A phenylalanine, set among the leucines and methionines of a helical stretch, was the landmark of the site considered here. It belonged to a Microbacterium protein annotated as polyketide cyclase / dehydrase and lipid transport, of which the sequence below may be one domain.

Target sequence: MPRQYVDVVEHIDAPAEAVFDRINELGRFNDWNPFPTMDPTTVTSNEGPTSGVGSVFLYEGRRLGKGRMEITGTERPSRLDVAMTFWTPKPSTSDVVFSITPAAAGGVDVHWIVSGEVNVRTWIMGKLFLDKMLANTFLTGLGTLKTLVESEIA

The starting design was a helical minibinder of 92 residues: MMTLDEAAEKMLAILREDLADLEEDLKDPPESPEDVEKRIDIQFNKFKDQVQKLKSRALKYHDEEELMDYMDGKMDDIVEEFEKIKKEALKN

The two are predicted to dock like this:
């Protein structure tokens, strides 16, 4: 199976703990969720706790299909591990990492990292259409996260 | 003025030709699984370059989501063919 790797970064002028806590509250992911910009037909729901390990975010859209995000591990304030499952129509899983590291000039750099084996269909469509679209979508999400967190501490 | 269907079918035809070229290339036995992956990567970068202008022209008049949906709906046979080619290349 081909492997996909996407890593986008945004600088957020806020303490790592503030950024971590906002990402960790997956029940409020829709405050910065970029997926509707990619697929306006997306409907969403949550399961489990509103934050932390076991918190689940579900989405389904005409283009995006059905997907599930679950926080599977955390190391506050620097790292969240998220299992991402897609149905096309068989389930496949990718590893998502949010990595939060101090920036030399202050604030933090937040990486949204997606990696894993993808089916050949997804890989071909990535080469044609999705690689730039996904990166821009994740950057839009991180940009909204930046605005939310920076406004909350100002 | 090219219709969405015409543009999508031209891109699919190019992809099918590129798979046939990859299959032909792999008749010169690869030295390793890494060599198979290298040749696949080269072929798909060529495909990306070959369709760039056609895709750009199509998106001038047509919605990208519709083009993606059309092509995604036609991918089953292409995926099967690719998996067959890769499986054959990895036999000893």
């Amino acid at each position: 199976m081909p492997r996909q790797y996407v890593d986008v970064v945004e600088h957020i002028d806020a303490p790592a703990e503030a950024v971590f806590d906002r990402i960790n509250e997956l029940g409020r992911f829709n405050d910065w969720n970029p997926f509707p910009t990619m697929d306006p037909t997306t409907v969403t729901s949550n399961e489990g706790p509103t934050s932390g390990v076991g918190s689940v975010f579900l989405y389904e859209g005409r283009r995006l299909g059905k997907g599930r995000m679950e926080i599977t591990g955390t190391e506050r304030p620097s790292r969240l591990d998220v299992a991402m499952t897609f149905w096309t129509p068989k389930p496949s899983t990718s590893d998502v990492v949010f990595s939060i590291t101090p920036a030399a000039a202050g604030g933090v750099d937040v990486h949204w990292i997606v990696s894993g084996e993808v089916n050949v269909r997804t890989w071909i469509m990535g080469k044609l259409f999705l690689d730039k679209m996904l990166a821009n979508t994740f950057l839009t999400g991180l940009g909204t996260l930046k605005t939310l967190v920076e406004s909350e501490i100002a | 003025m090219m219709t969405l269907d015409e543009a999508a079918e031209k891109m699919l035809a190019i992809l099918r030709e590129d798979l046939a070229d990859l299959e032909e290339d792999l008749k010169d036995p690869p030295e390793s699984p890494e060599d198979v992956e290298k040749r696949i990567d080269i072929q798909f970068n060529k495909f990306k370059d070959q369709v760039q202008k056609l895709k750009s022209r199509a998106l001038k008049y047509h919605d990208e989501e519709e083009l993606m949906d059309y092509m995604d709906g036609k991918m089953d046979d292409i995926v099967e063919e690719f998996e067959k080619i890769k499986k054959e290349a990895l036999k000893n």

Every structure and every effect on binding was computed by a predictive model, not measured. Each variant was made from the running best and compared with it.

## Variant 1: position 54

The first change was L to W at position 54, in binder helix 2. The starting design had no reliable placement on the target, so the leucine's contacts were unknown. Predicted affinity decreased. The variant could not be placed reliably either, leaving the loss unexplained.

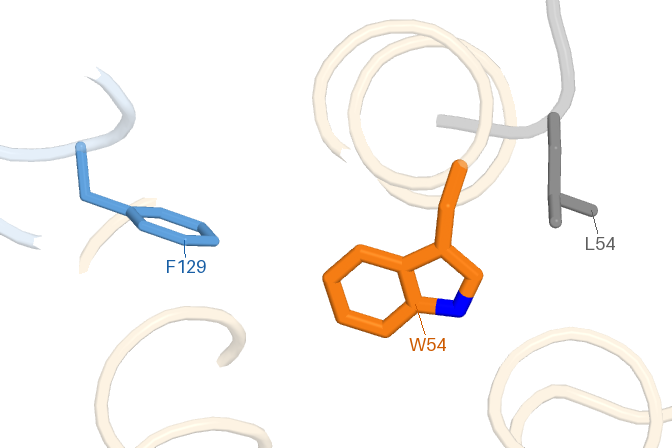
L to W at position 54 near target F129, with the old binder laid onto the new pose, the old side chain gray, the new one orange and the target residue blue. Dashes in these pictures mark polar contacts in a single prediction; the text counts only contacts that most of the models share.

## Variant 2: position 71

In helix 3, M to W at position 71 replaced another residue whose partners were unknown. Predicted binding was about the same, and the change was not kept. The tryptophan lay against target M125, L128 and F129, a reasonable setting for an aromatic ring, although these contacts brought no clear advantage.

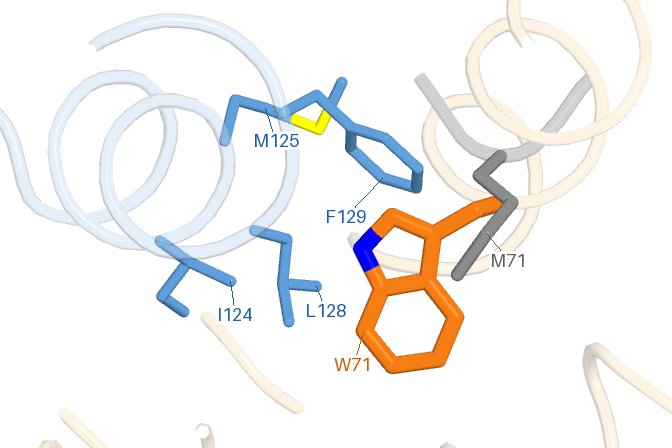
M to W at position 71, with target I124, M125, L128 and F129.

## Variant 3: positions 55 and 75

This variant combined K to M at position 55, in helix 2, with M to E at position 75, in helix 3. Neither original residue had assignable contacts. The pair underperformed in silico. The binder's placement remained uncertain, and the loss could not be traced to either change alone.

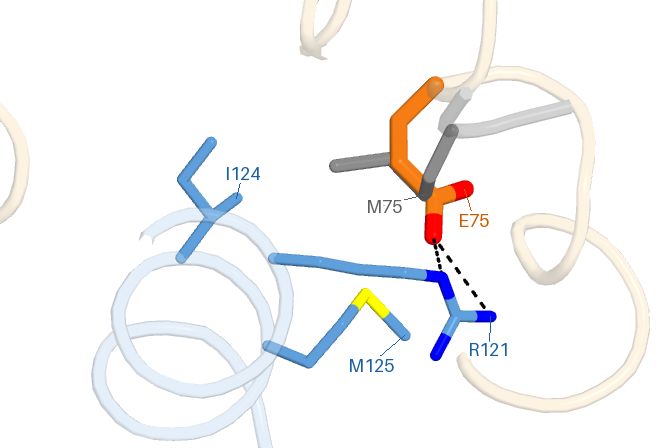
M to E at position 75, with target R121, I124 and M125.

## Variant 4: position 79

V to E at position 79 put an acid in helix 3, replacing a valine whose contacts were also unknown. Predicted affinity increased, and this variant became the running best. The binder now had a defined position, with E79 just grazing target N119 and R121. Attraction to the arginine may have helped, but such light contact was a thin explanation.

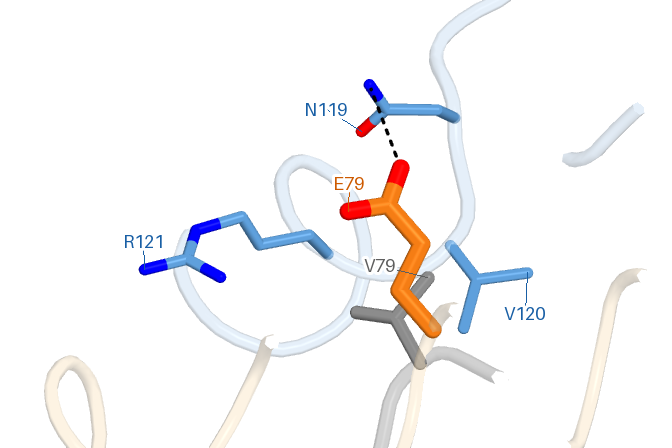
V to E at position 79, with target N119, V120 and R121.

## Variant 5: positions 68 and 79

Two helix 3 changes came together, M to A at position 68 and E to V at position 79. The methionine had rested on target F129 and M133, while the glutamate had brushed N119 and R121. The result was a large predicted loss, and the binder no longer had a dependable placement. Alanine probably gave up hydrophobic packing, but the previous gain was also reversed, so the effects could not be separated.

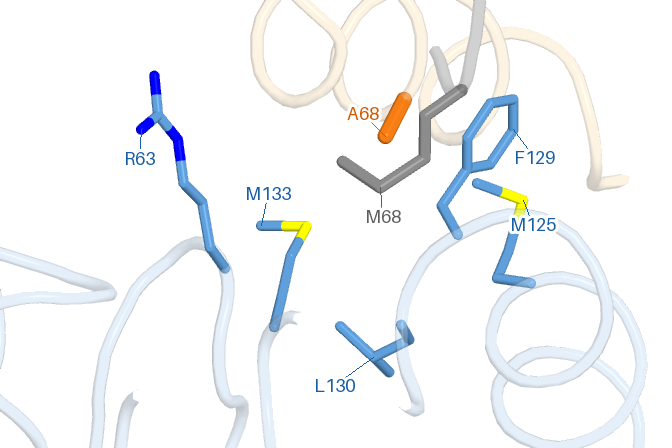
M to A at position 68, with target R63, M125, F129, L130 and M133.

## Variant 6: position 75

M to I at position 75 altered a helix 3 residue that lay across target R121, I124 and M125. Predicted binding was weaker, and the arrangement of the complex became uncertain. Isoleucine is also hydrophobic, but it branches next to the backbone and may have fitted this surface less easily than flexible methionine.

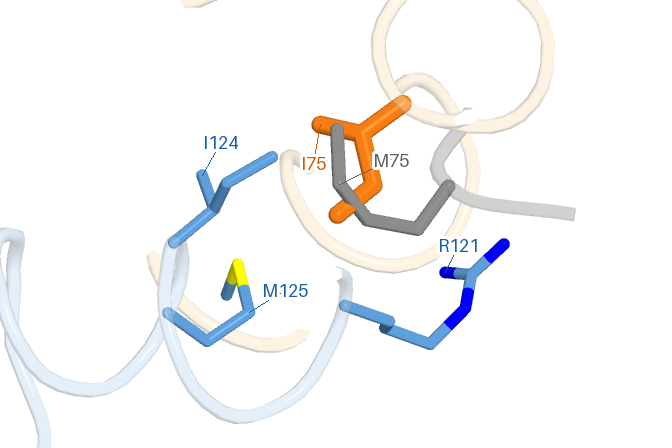
M to I at position 75, with target R121, I124 and M125.

## Variant 7: position 82

Farther along helix 3, F to R at position 82 replaced a ring that touched target V120. Predicted affinity fell sharply. No reliable placement remained, plausibly because a charged side chain was a poor partner for the nonpolar valine.

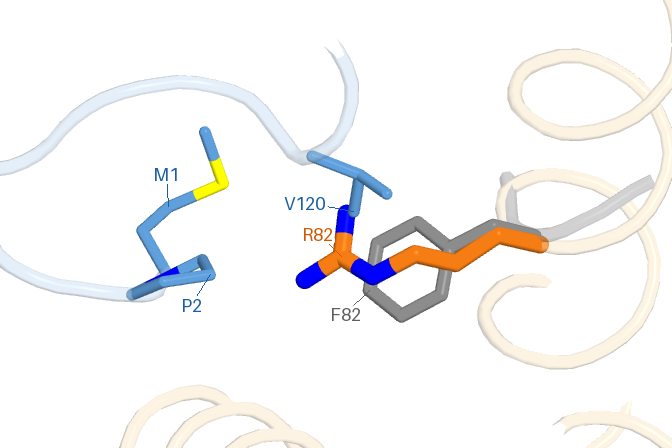
F to R at position 82, with the variant laid onto the earlier design's pose and target M1, P2 and V120 drawn.

## Variant 8: position 65

Near the start of helix 3, E to W at position 65 replaced a glutamate that leaned on target R63 and formed a salt bridge with it. The variant outperformed in silico and became the running best, carrying W65 and E79.

The tryptophan reached target M38, R63, L64 and M133. Its broad ring probably suited this mostly nonpolar patch, since it can cover both hydrophobic side chains and the flank of an arginine. Meanwhile, binder D63 took over the salt bridge to target R63, and binder E79 settled against target R121.

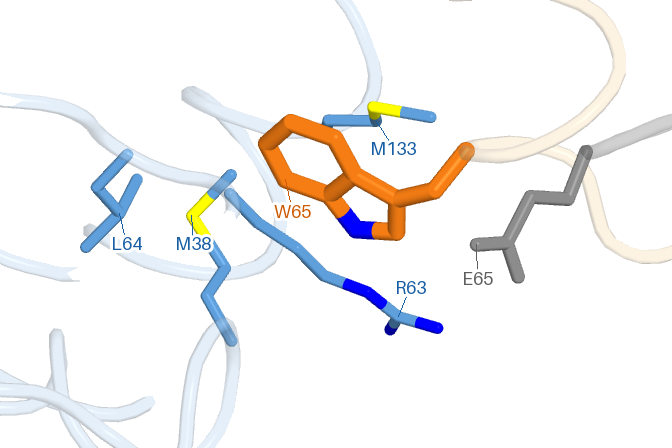
E to W at position 65, with target M38, R63, L64 and M133.

## Variant 9: position 65

W to Q at position 65 exchanged the ring covering target M38, R63, L64 and M133 for a polar amide. This change was expected to reduce affinity. Glutamine touched only R63, to which it made a hydrogen bond. Binder D63 lost its salt bridge, and binder M11 and E79 lost their packing against target L128 and R121, respectively. The hydrogen bond apparently could not replace the ring's wider coverage.

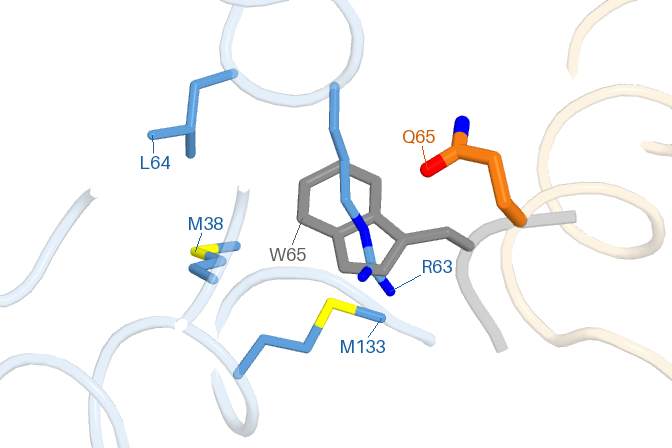
W to Q at position 65, with target M38, R63, L64 and M133.

## Variant 10: position 63

In the loop before helix 3, D to Y at position 63 replaced the aspartate paired with target R63. Predicted binding was far weaker. The tyrosine found no lasting partner on the target, suggesting that the negative charge had been more useful here than aromatic bulk.

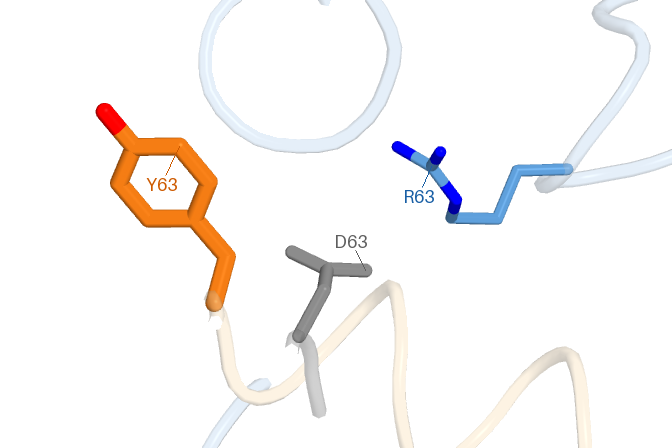
D to Y at binder position 63, with target R63.

## Variant 11: position 79

E to N at position 79 neutralized a residue that formed salt bridges with target K90 and R121 and rested against the latter. Predicted affinity hardly moved, so the running best kept E79.

Asparagine lay against target N119 and hydrogen-bonded to the backbone of V120 and R121. Binder D72 gained contact with target M125, while binder M11 and W65 parted from target L128 and L64, respectively. The gains and losses seemed to cancel, implying that a charge at position 79 was dispensable in this design.

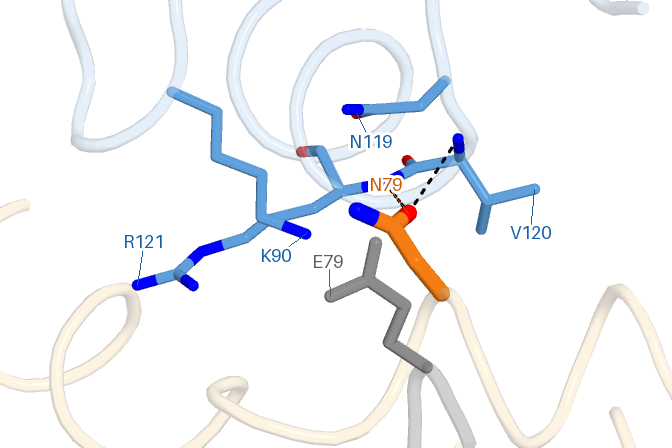
E to N at position 79, with target K90, N119, V120 and R121.

## Variant 12: position 68

M to R at position 68 changed a helix 3 side chain that now nestled among target M125, F129 and L130. The variant underperformed by a wide margin in silico and could not be placed with confidence. Burying a charge among nonpolar residues is costly, which was the likely cause.

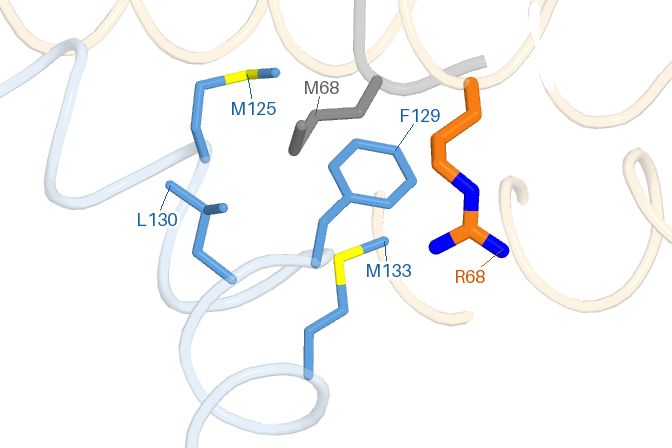
M to R at position 68, with the variant laid onto the earlier design's pose and target M125, F129, L130 and M133 drawn.

## Variant 13: position 65

W to D at position 65 put a short acid where the ring had met target M38, R63, L64 and M133. A large predicted loss followed. Aspartate made no persistent contact, even with the arginine. The salt bridge from binder D63 disappeared, as did the packing of binder K55 and E64 against target F129 and M133, respectively. Aspartate was probably too short and too polar to span the patch.

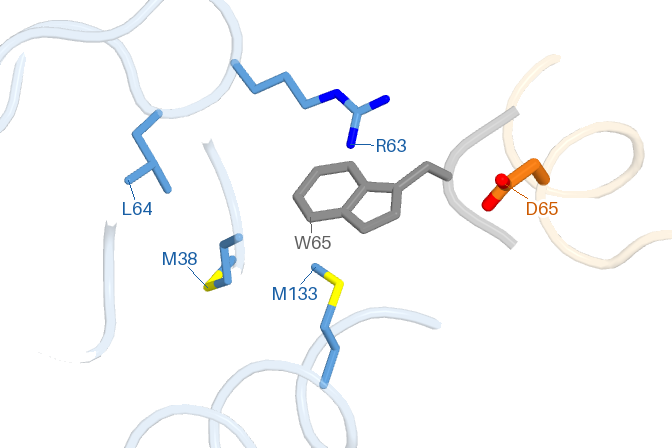
W to D at position 65, with target M38, R63, L64 and M133.

## Variant 14: position 67

L to W at position 67 enlarged a helix 3 residue in contact with target F129. Predicted affinity decreased greatly. The tryptophan still touched F129, while binder M11 lost contact with target L128. That small difference did not explain so large a loss, though the bulky ring may have crowded the binder's own helices.

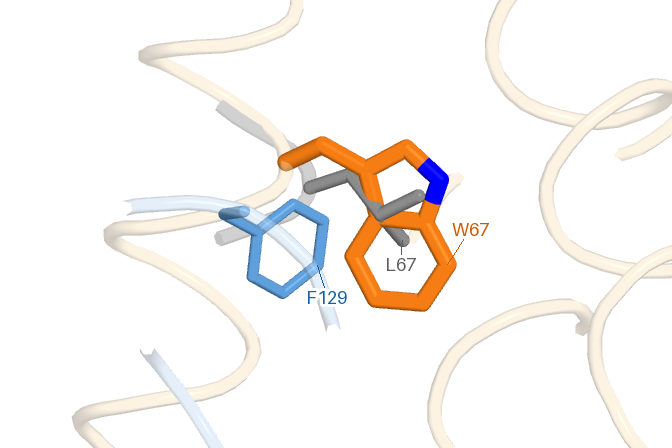
L to W at position 67, with target F129.

## Variant 15: position 65

W to R at position 65 substituted a long, positive side chain for the ring spanning target M38, R63, L64 and M133. Predicted binding weakened. The arginine hydrogen-bonded to the backbone of target R63 but brought like charges close together. Binder D63 lost its salt bridge, and binder E64 left target M133. As with glutamine and aspartate, lost nonpolar coverage was the likely cost, perhaps joined here by repulsion.

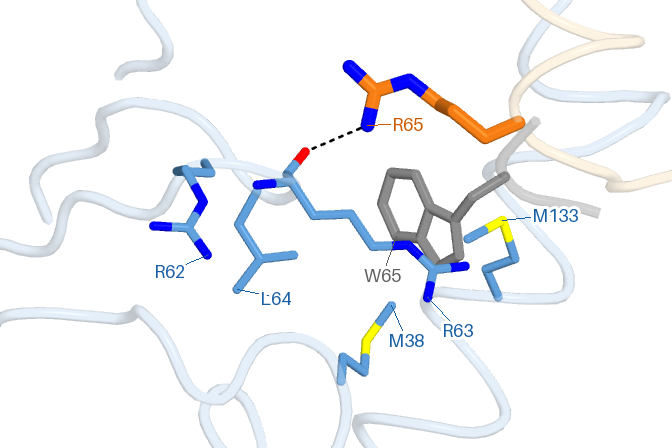
W to R at position 65, with target M38, R62, R63, L64 and M133.

## Variant 16: positions 18 and 79

D to F at position 18, in helix 1, came with E to V at position 79, in helix 3. The aspartate had no consistent target contact, whereas the glutamate had salt bridges to target K90 and R121. Predicted binding was stronger, and this variant became the running best, carrying F18, W65 and V79.

F18 met target W123, and V79 stayed against target R121 without the salt bridges. Binder L15 gained contact with target L128, and binder E37 with target P2. Binder F44 shifted from target V120 and I124 to K127, and binder F47 left target L128. The new aromatic contact was a plausible contributor, but neither change was tested alone in this background, so the gain belonged to the pair.

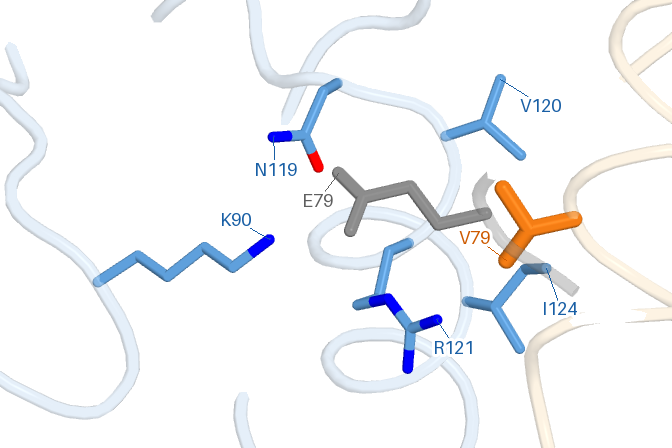
E to V at position 79, with target K90, N119, V120, R121 and I124.

## Variant 17: position 44

In helix 2, F to W at position 44 enlarged a ring lying against target W123 and K127. The two designs performed about equally in silico, and F44 stayed. Tryptophan touched the same residues, so its extra surface apparently added little.

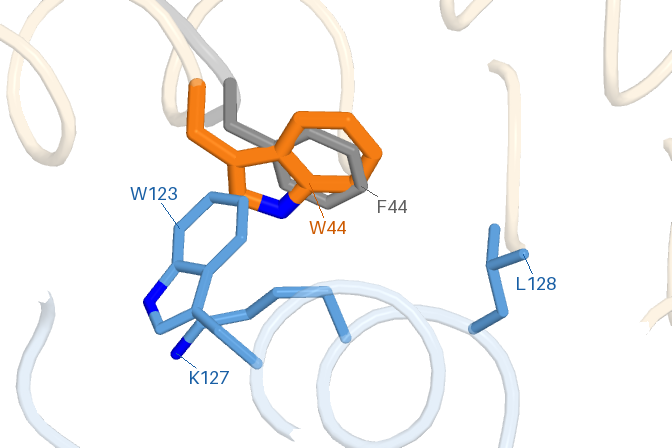
F to W at position 44, with target W123, K127 and L128.

## Variant 18: position 75

M to L at position 75 replaced a helix 3 methionine that now touched only target I124. Predicted affinity was essentially unchanged, and M75 was retained. Leucine reached target R121, I124 and M125. Binder D72 also gained contact with M125, but binder L15 lost target L128, which may have offset any benefit. Leucine branches farther from the backbone than isoleucine and may fit more easily, although the two were tested in different backgrounds.

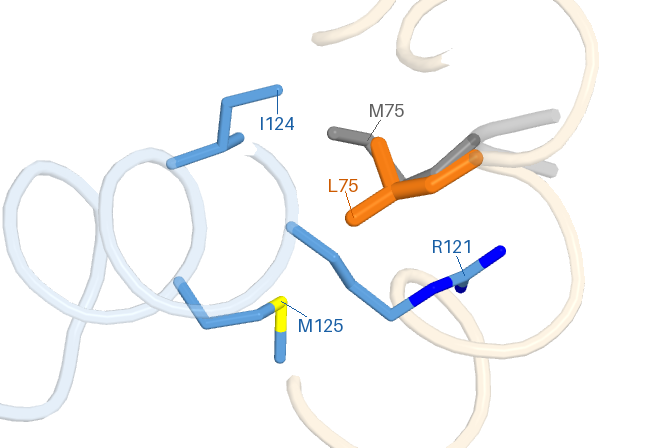
M to L at position 75, with target R121, I124 and M125.

## What the predictions favored

The best design overall was variant 16, with far stronger predicted binding than the start. It differed from the start by D to F at position 18 and E to W at position 65, since position 79 had returned to valine.

Final sequence: MMTLDEAAEKMLAILREFLADLEEDLKDPPESPEDVEKRIDIQFNKFKDQVQKLKSRALKYHDEWELMDYMDGKMDDIVEEFEKIKKEALKN

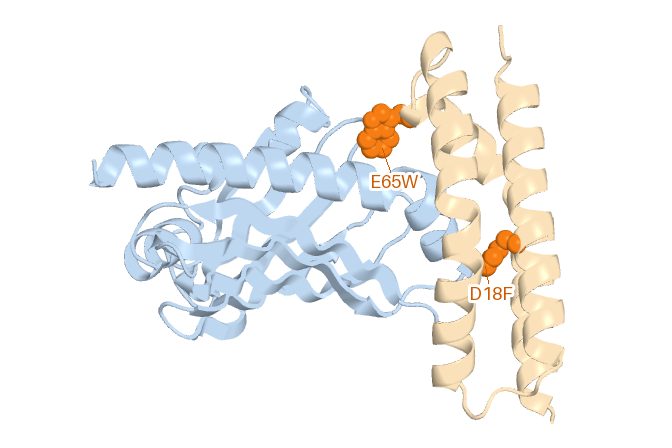
The final complex, with the target pale blue, the binder pale orange and the side chains that differ from the start shown as orange spheres.

The predictions favored a hydrophobic binder face, supplied mostly by helix 3, against the target's helical stretch from V120 to M133. Binder M11, L67, M68 and M71 gathered around target F129. Binder M75 met target I124, and F82 covered target V120, W123 and I124, with binder F18 and F44 adding rings beside W123. At position 65, tryptophan was preferred to every polar or charged residue tried, probably because it spanned target M38, R63, L64 and M133.

Acids complemented the target's flanking arginines, with binder D63 paired to R63 and binder D72 and D76, both untested, paired to R121. Position 79 accepted glutamate, asparagine or valine depending on the background, position 44 took phenylalanine or tryptophan, and position 75 took methionine or leucine. The predictions argued against arginine at hydrophobic positions 68 and 82, tyrosine in place of the acid at 63, isoleucine at 75, and tryptophan in place of the leucines at 54 and 67.